The target is a ribonuclease PIN domain-containing protein from the TACK group.

Target sequence: MHNKRYRIIDTTALLMWHIPFDTDVINVTTDSVLKEIKKDELTKSIVDSYLEAKRIIVKKPKKEYIDRAYRLALETGDKIKMSDTDIEIVALALQLADEGSDVEVITDDYSIQNILQRMNINILSYFRKIKNIYNWVLVCEKCGKKYPNDYDKEYCEICGGRIIRKRKNL

Starting nanobody (VHH), numbered sequentially along the chain: EVQLVESGGGLVQPGGSLRLSCVGSGRSFSGAYYGWYRQAPGQEPEFLARIYVSEKTDYADSVKGRFTISRDLAKSTVYLQMDYLKPEDTAVYYCNAERIAWGLNAWGQGTQVTVSS

A model of the two together, with the target as the first chain:
């Protein structure tokens, strides 16, 4: 017994999507999402209203799941496009799913969607939908040399050209 | 509803290796745990290994370091790599899929592993 259903809501979804009042689903977000939203006084008021009404709760993912989400983002090549906030959303989804909860994530962020679809976690998107799951590679825009996804420098070690992300041909 | 089919069992000498496969069919594997259990005649079933949604793994002490669980979601398949097999590993091996949120529990029919010279 602990059959909970969670709906994890990212920054954009929290601002753009009308969060349903529903006793069967726990709407949840992270501290990082709230911190981003509270930079603007208008959006702060809306979010405070949701919290006061208990229409959304806040959870912090455990470090073990943050580390796992980070490694997954590196493996898929999505990490360079993902903020710490995005990593926390993925981490929370993985944690709640491992704990036995039914989980869906509300997001239009393609990088979050790409990782979670690979892990068979349900995604709801109301503005955008990815058509395919992609892996990305790092390449020098000047000479074309390919780098592993954990390459952490901005410039090519051979010719000094900028490192860019390209879709892997599959 | 999920249906599971094990394969890869057989006769192996002590110290040998086997790889078991468990192919799933039916509804979504989303949110499911996958595990391996075994049962020798006259004994209670024994938990061996589990893989979670995140691919975090748990192992029973009796097989830790010798057995490795993994999965391939594109093929709807879960694997158990068994190394350094001993006669006491002789049993029928079962794979299991569980969706904890809905109390669903699916078992395969089992595959025999016999470790003997």
């Amino acid at each position: 017994m602990h059959n909970k259903r969670y709906r994890i809501i990212d920054t954009t979804a929290l601002l753009m999507w009308h969060i349903p009042f529903d006793t069967d689903v726990i709407n949840v977000t992270t501290d990082s999402v709230l911190k981003e939203i509270k930079k603007d006084e208008l959006t702060k008021s809306i979010v405070d209203s949701y919290l006061e009404a208990k229409r959304i709760i806040v959870k912090k993912p455990k470090k073990e799941y943050i580390d796992r989400a980070y490694r997954l983002a590196l493996e898929t090549g999505d990490k360079i496009k993902m903020s710490d906030t995005d990593i926390e959303i993925v981490a929370l989804a993985l944690q709640l799913a491992d704990e036995g909860s039914d989980v869906e994530v509300i997001t239009d962020d393609y990088s979050i969607q790409n990782i979670l679809q690979r892990m068979n976690i349900n995604i709801l998107s109301y503005f955008r939908k990815i058509k395919n799951i992609y892996n990305w590679v790092l390449v020098c825009e000047k000479c074309g040399k390919k780098y592993p996804n954990d390459y952490d420098k901005e410039y090519c070690e051979i010719c000094g050209g900028r490192i860019i992300r390209k879709r892997k041909n599959l | 509803e999920v249906q599971l089919v094990e394969s890869g069992g057989g006769l192996v000498q002590p110290g040998g290796s086997l790889r078991l496969s468990c192919v799933g069919s039916g509804r979504s594997f989303s949110g499911a745990y996958y595990g391996w259990y075994r049962q020798a005649p006259g004994q209670e079933p024994e938990f061996l290994a589990r893989i979670y949604v995140s691919e975090k793994t748990d192992y029973a002490d009796s097989v830790k370091g010798r057995f490795t669980i993994s999965r391939d979601l594109a093929k709807s398949t879960v694997y158990l790599q068994m190394d350094y097999l001993k006669p006491e590993d002789t049993a029928v091996y079962y794979c299991n899929a569980e969706r904890i949120a809905w109390g669903l529990n699916a078992w395969g029919q089992g595959t025999q592993v016999t470790v003997s010279s």

All structures here are computed models of the target with the binder, and every binding outcome is a prediction drawn from them, not a measurement.

## Design 1: R99H and I100K

The R99H, I100K variant is predicted to bind the target better than the starting design. Both edits lie in CDR3. R99 only grazes target D102, whereas H99 rests against it, and K100 keeps the contact that I100 makes with target G100. Elsewhere, binder E55 gains a contact with target M119.

The compact histidine ring may fit beside the aspartate better than a long arginine, but neither edit is tested alone. Both are carried forward.

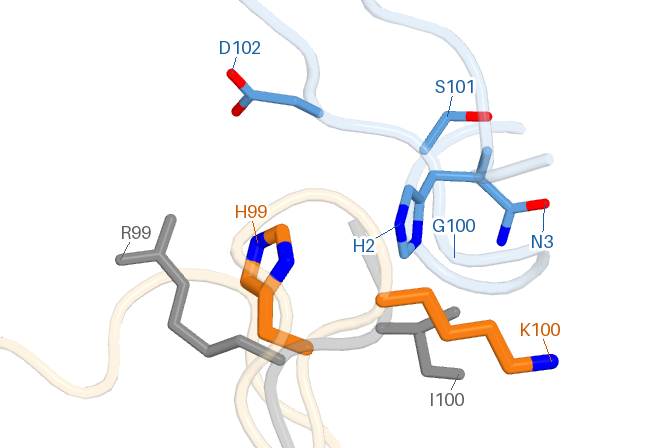
R99H and I100K near target G100, S101 and D102, with old side chains in gray, new ones in orange and target residues in blue. Here and below, any dashes link polar atoms that lie close in one sampled model; only those that persist from model to model count as bonds in the text.

## Design 2: S30K and E55G

Introduced into the best design so far, S30K and E55G are a neutral change for predicted binding. In CDR1, S30 hydrogen-bonds to the backbone of target N120, while K30 simply lies against that residue. In CDR2, G55 lacks the side chain that E55 lays on target M119, and only brushes M119 and R68. Either these contacts matter little or the changes offset each other. Neither edit is kept.

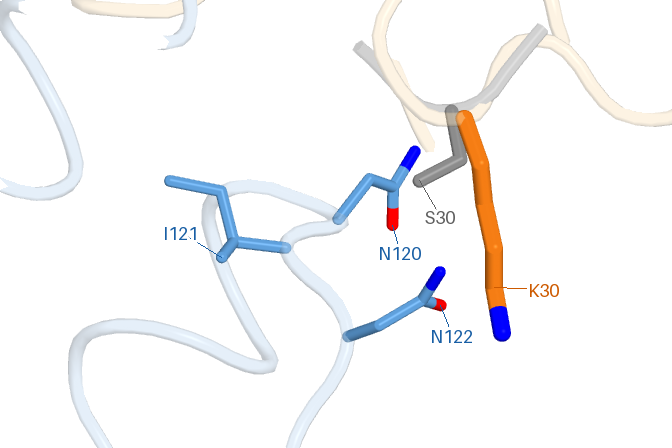
S30K beside target N120, I121 and N122.

## Design 3: S30Y

Under S30Y, modelled binding is essentially unaffected. The binder gives up its hydrogen bond to the backbone of target N120, and the tyrosine spreads over N120 and I121. The wider contact plausibly repays the lost bond. Design 1 remains the best so far.

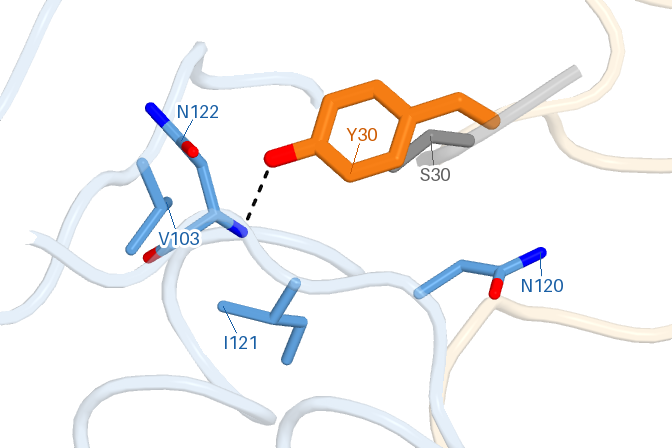
S30Y with target V103, N120, I121 and N122.

## Design 4: W102S

Think of W102S as a neutral edit for predicted binding. Binder W102, in CDR3, only skims target D102, and serine makes no lasting contact. A large aromatic residue apparently contributes little when so little of it meets the target. The edit is not kept.

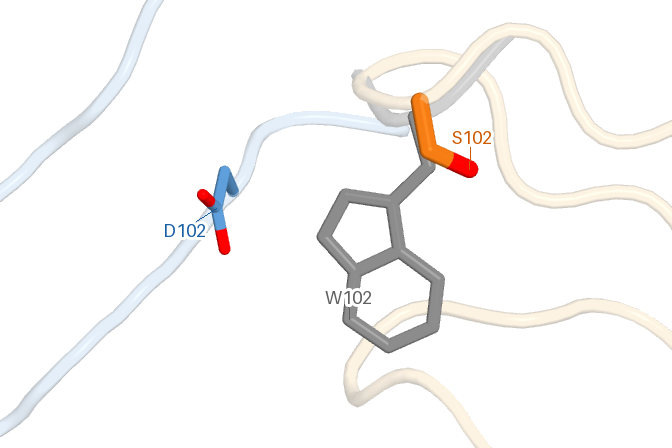
Binder W102S near target D102.

## Design 5: S54N

Against the target, the S54N form is predicted to perform far worse than the best design so far. S54, in CDR2, sits against target L94, hydrogen-bonds through its backbone to target R68 and D98, and adds a side-chain bond to D98. With asparagine, the binder cannot be placed reliably.

Asparagine can also form hydrogen bonds, but its larger amide probably does not fit where the small hydroxyl does. S54 stays.

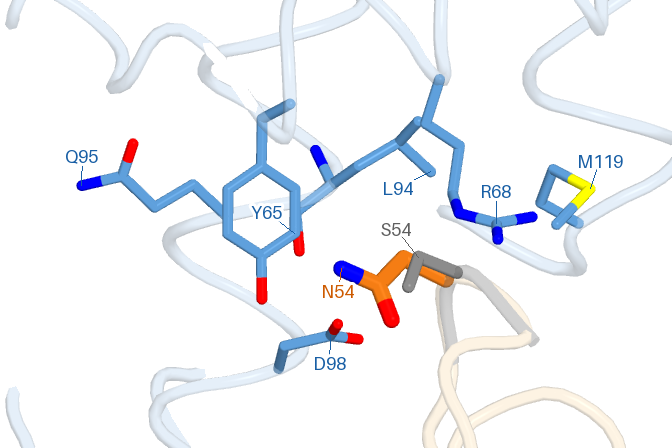
S54N laid onto the earlier design's pose, among target Y65, R68, L94 and D98.

## Design 6: S54E and A101H

The prediction for S54E with A101H: strongly affinity-reducing. Before the edits, binder S54 bonds to target D98, while A101 in CDR3 shares a backbone-to-backbone hydrogen bond with target G100 and nestles against target S101 and D102. Afterwards, no dependable binding arrangement emerges.

Both edits put bulk where a small residue lies close to the target, so either could be responsible. Both are dropped.

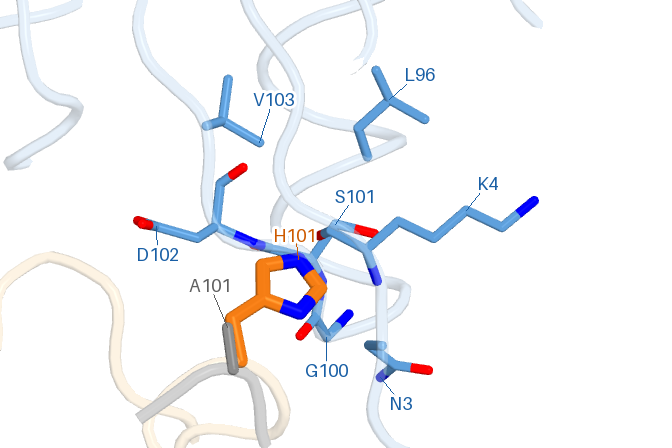
A101H superimposed on the earlier design's pose, near target N3, G100, S101 and D102.

## Design 7: G31S and Y33A

The G31S, Y33A variant is expected to bind far worse than the best design so far. These CDR1 residues start with only faint contacts, G31 with target N120 and Y33 with target D98 and G100, yet the variant has no trustworthy position on the target.

The contacts do not explain so large a loss. The loop may need glycine's flexibility or a side chain larger than alanine at 33. Neither edit is kept.

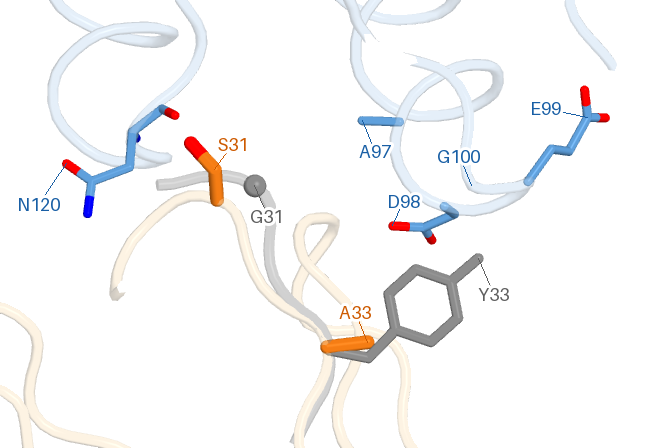
G31S and Y33A laid onto the earlier design's pose, with target D98, G100 and N120.

## Design 8: Y33Q and Y52W

Introduced together, Y33Q and Y52W are a neutral change for computed binding. Q33 loses tyrosine's light touch on the target, while W52 in CDR2 leans on target D98 as Y52 does. Binder K56 gains a hydrogen bond to target Y65, but binder S30 loses its bond to target N120, and binder H99 its contact with target D102.

Another aromatic ring seems acceptable at 52, although gains and losses may be cancelling. The edits are set aside.

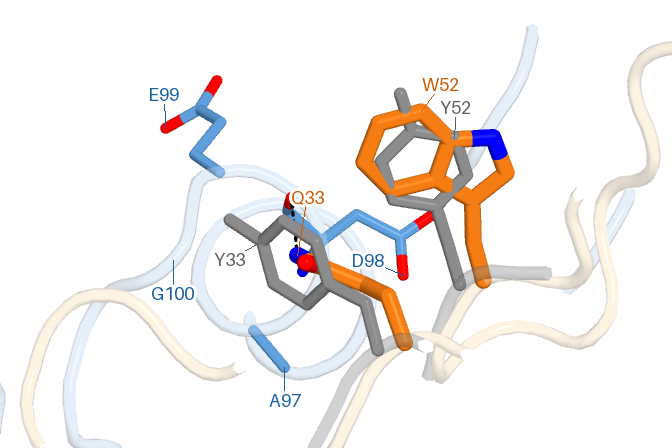
Y33Q and Y52W beside target A97, D98, E99 and G100.

## Design 9: S54E

Under S54E alone, predicted binding is far worse. Serine's hydrogen bonds to target R68 and D98 give way to a complex that cannot be modelled with confidence, so this edit is enough to do harm without A101H.

Glutamate would bring a negative charge next to target D98. Since neutral asparagine also fares badly, size and hydrogen-bond geometry are the likelier shared cause. S54 is retained.

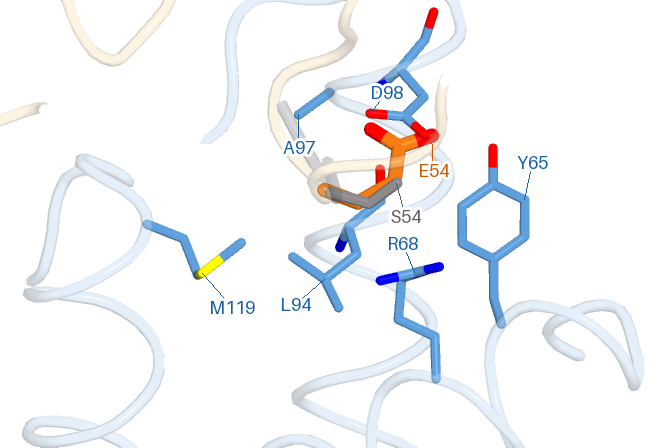
S54E superimposed on the earlier design's pose, among target Y65, R68, L94 and D98.

## Design 10: G31Y and K56H

Think of G31Y with K56H as a downgrade to predicted binding. G31 lies at the edge of target N120, and K56 in CDR2 forms a salt bridge with target E64. The variant's placement is uncertain.

A mostly uncharged histidine would be unlikely to keep that bridge, and tyrosine might strain CDR1. This is the second losing design to replace G31, which casts suspicion on that change without isolating it. Both edits are discarded.

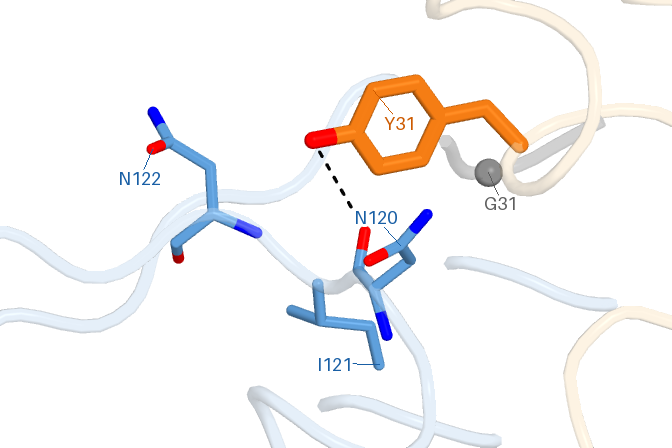
G31Y near target N120, I121 and N122.

## Design 11: Y52A

The Y52A form is predicted to perform far worse than the best design so far. Binder Y52 presses against target D98, and with alanine no convincing complex forms in the model. The ring probably supplies a broad surface, and perhaps support for CDR2, that a methyl group cannot. Y52 stays.

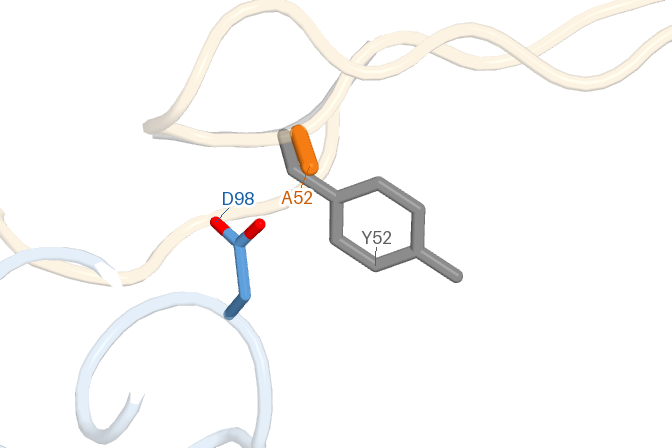
Y52A next to target D98.

## Design 12: Y52V and K100R

The prediction for Y52V with K100R: strongly affinity-reducing. Binder Y52 and K100 contact target D98 and G100 respectively, but the variant has no reliable pose from which to read new contacts.

Lysine to arginine preserves charge, whereas valine removes the ring. The alanine and tryptophan results make Y52V the likelier cause, though it is not tested alone. Neither edit is kept.

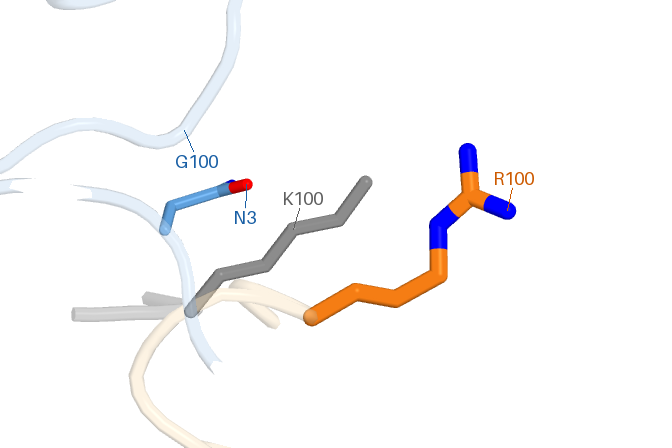
K100R laid onto the earlier design's pose, near target N3 and G100.

## Design 13: S30Y and K56F

The S30Y, K56F variant is predicted to bind better than the best design so far. Y30 trades serine's hydrogen bond for contact along target N120, I121 and N122. F56 replaces the salt bridge to target E64 with a ring lying against E64, Y65 and R68.

An aromatic ring suits this helical patch, where a tyrosine and the carbon stems of charged side chains offer nonpolar surface. S30Y alone is neutral in design 3, so the gain probably comes from K56F or from the pairing. Both edits are carried forward.

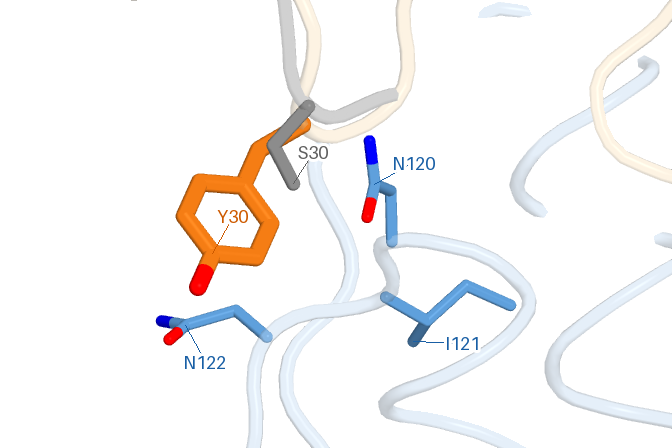
S30Y alongside target N120, I121 and N122.

## Design 14: Y33I

Introduced into this new binder, Y33I is an improvement for predicted binding. Y33 makes only glancing contact with target D98 and G100, whereas I33 settles against D98. The shorter, branched side chain seems to fit more snugly, making a contact that the polar glutamine of design 8 does not hold. Y33I is kept.

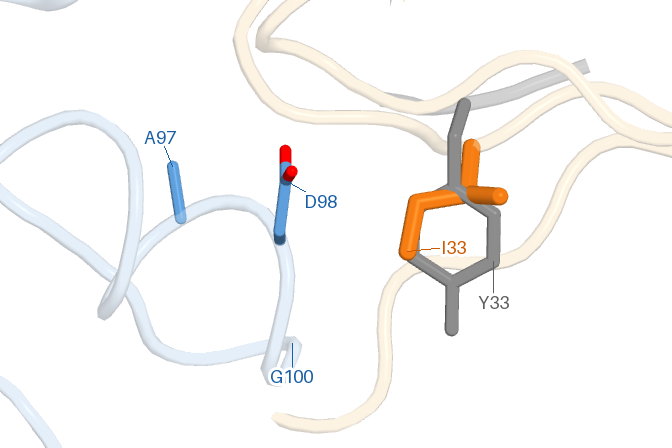
Y33I with target A97, D98 and G100.

## Design 15: A32I

Under A32I, modelled binding is better than in the best design so far. Neither alanine nor isoleucine at this CDR1 position makes a steady contact with the target, so direct contacts do not explain the gain. The larger side chain might steady the loop from within. A32I is kept.

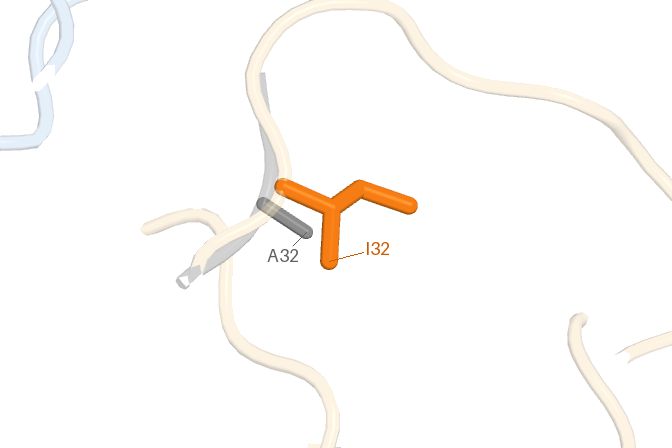
A32I, with no target residue close enough to be drawn.

## The resulting binder

Design 15 is the best overall, carrying S30Y, A32I, Y33I, K56F, R99H and I100K. It is predicted to bind far better than the starting design, and its interface is modelled with confidence.

Final sequence: EVQLVESGGGLVQPGGSLRLSCVGSGRSFYGIIYGWYRQAPGQEPEFLARIYVSEFTDYADSVKGRFTISRDLAKSTVYLQMDYLKPEDTAVYYCNAEHKAWGLNAWGQGTQVTVSS

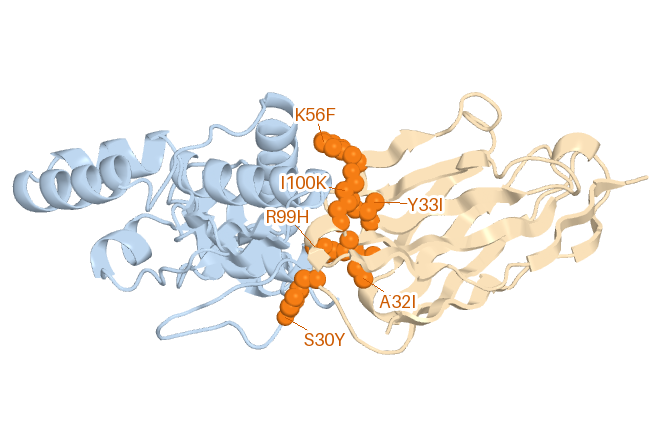
The whole final complex, with the target in pale blue, the binder in pale orange and side chains that differ from the start as orange spheres.

## What this target wants

The predictions favor an interface centred on CDR2 and target D98. Binder position 54 does best with a small, hydrogen-bonding serine, and 52 with an aromatic ring. Between them, V53 bonds to D98 through its backbone and touches target A97 and I121. A branched nonpolar residue at binder position 33 adds contact with D98.

Around this centre, they favor phenylalanine at 56 against target E64, Y65 and R68, together with tyrosine at 30 along target N120 to N122, and isoleucine at 32. In CDR3, they favor H99 and K100 as a pair, beside a small A101 whose backbone bonds to target G100.

They argue against enlarging S54 or replacing the ring at 52 with a small aliphatic side chain. More tentatively, they favor keeping G31, whose backbone bonds to that of target N120 in the final model.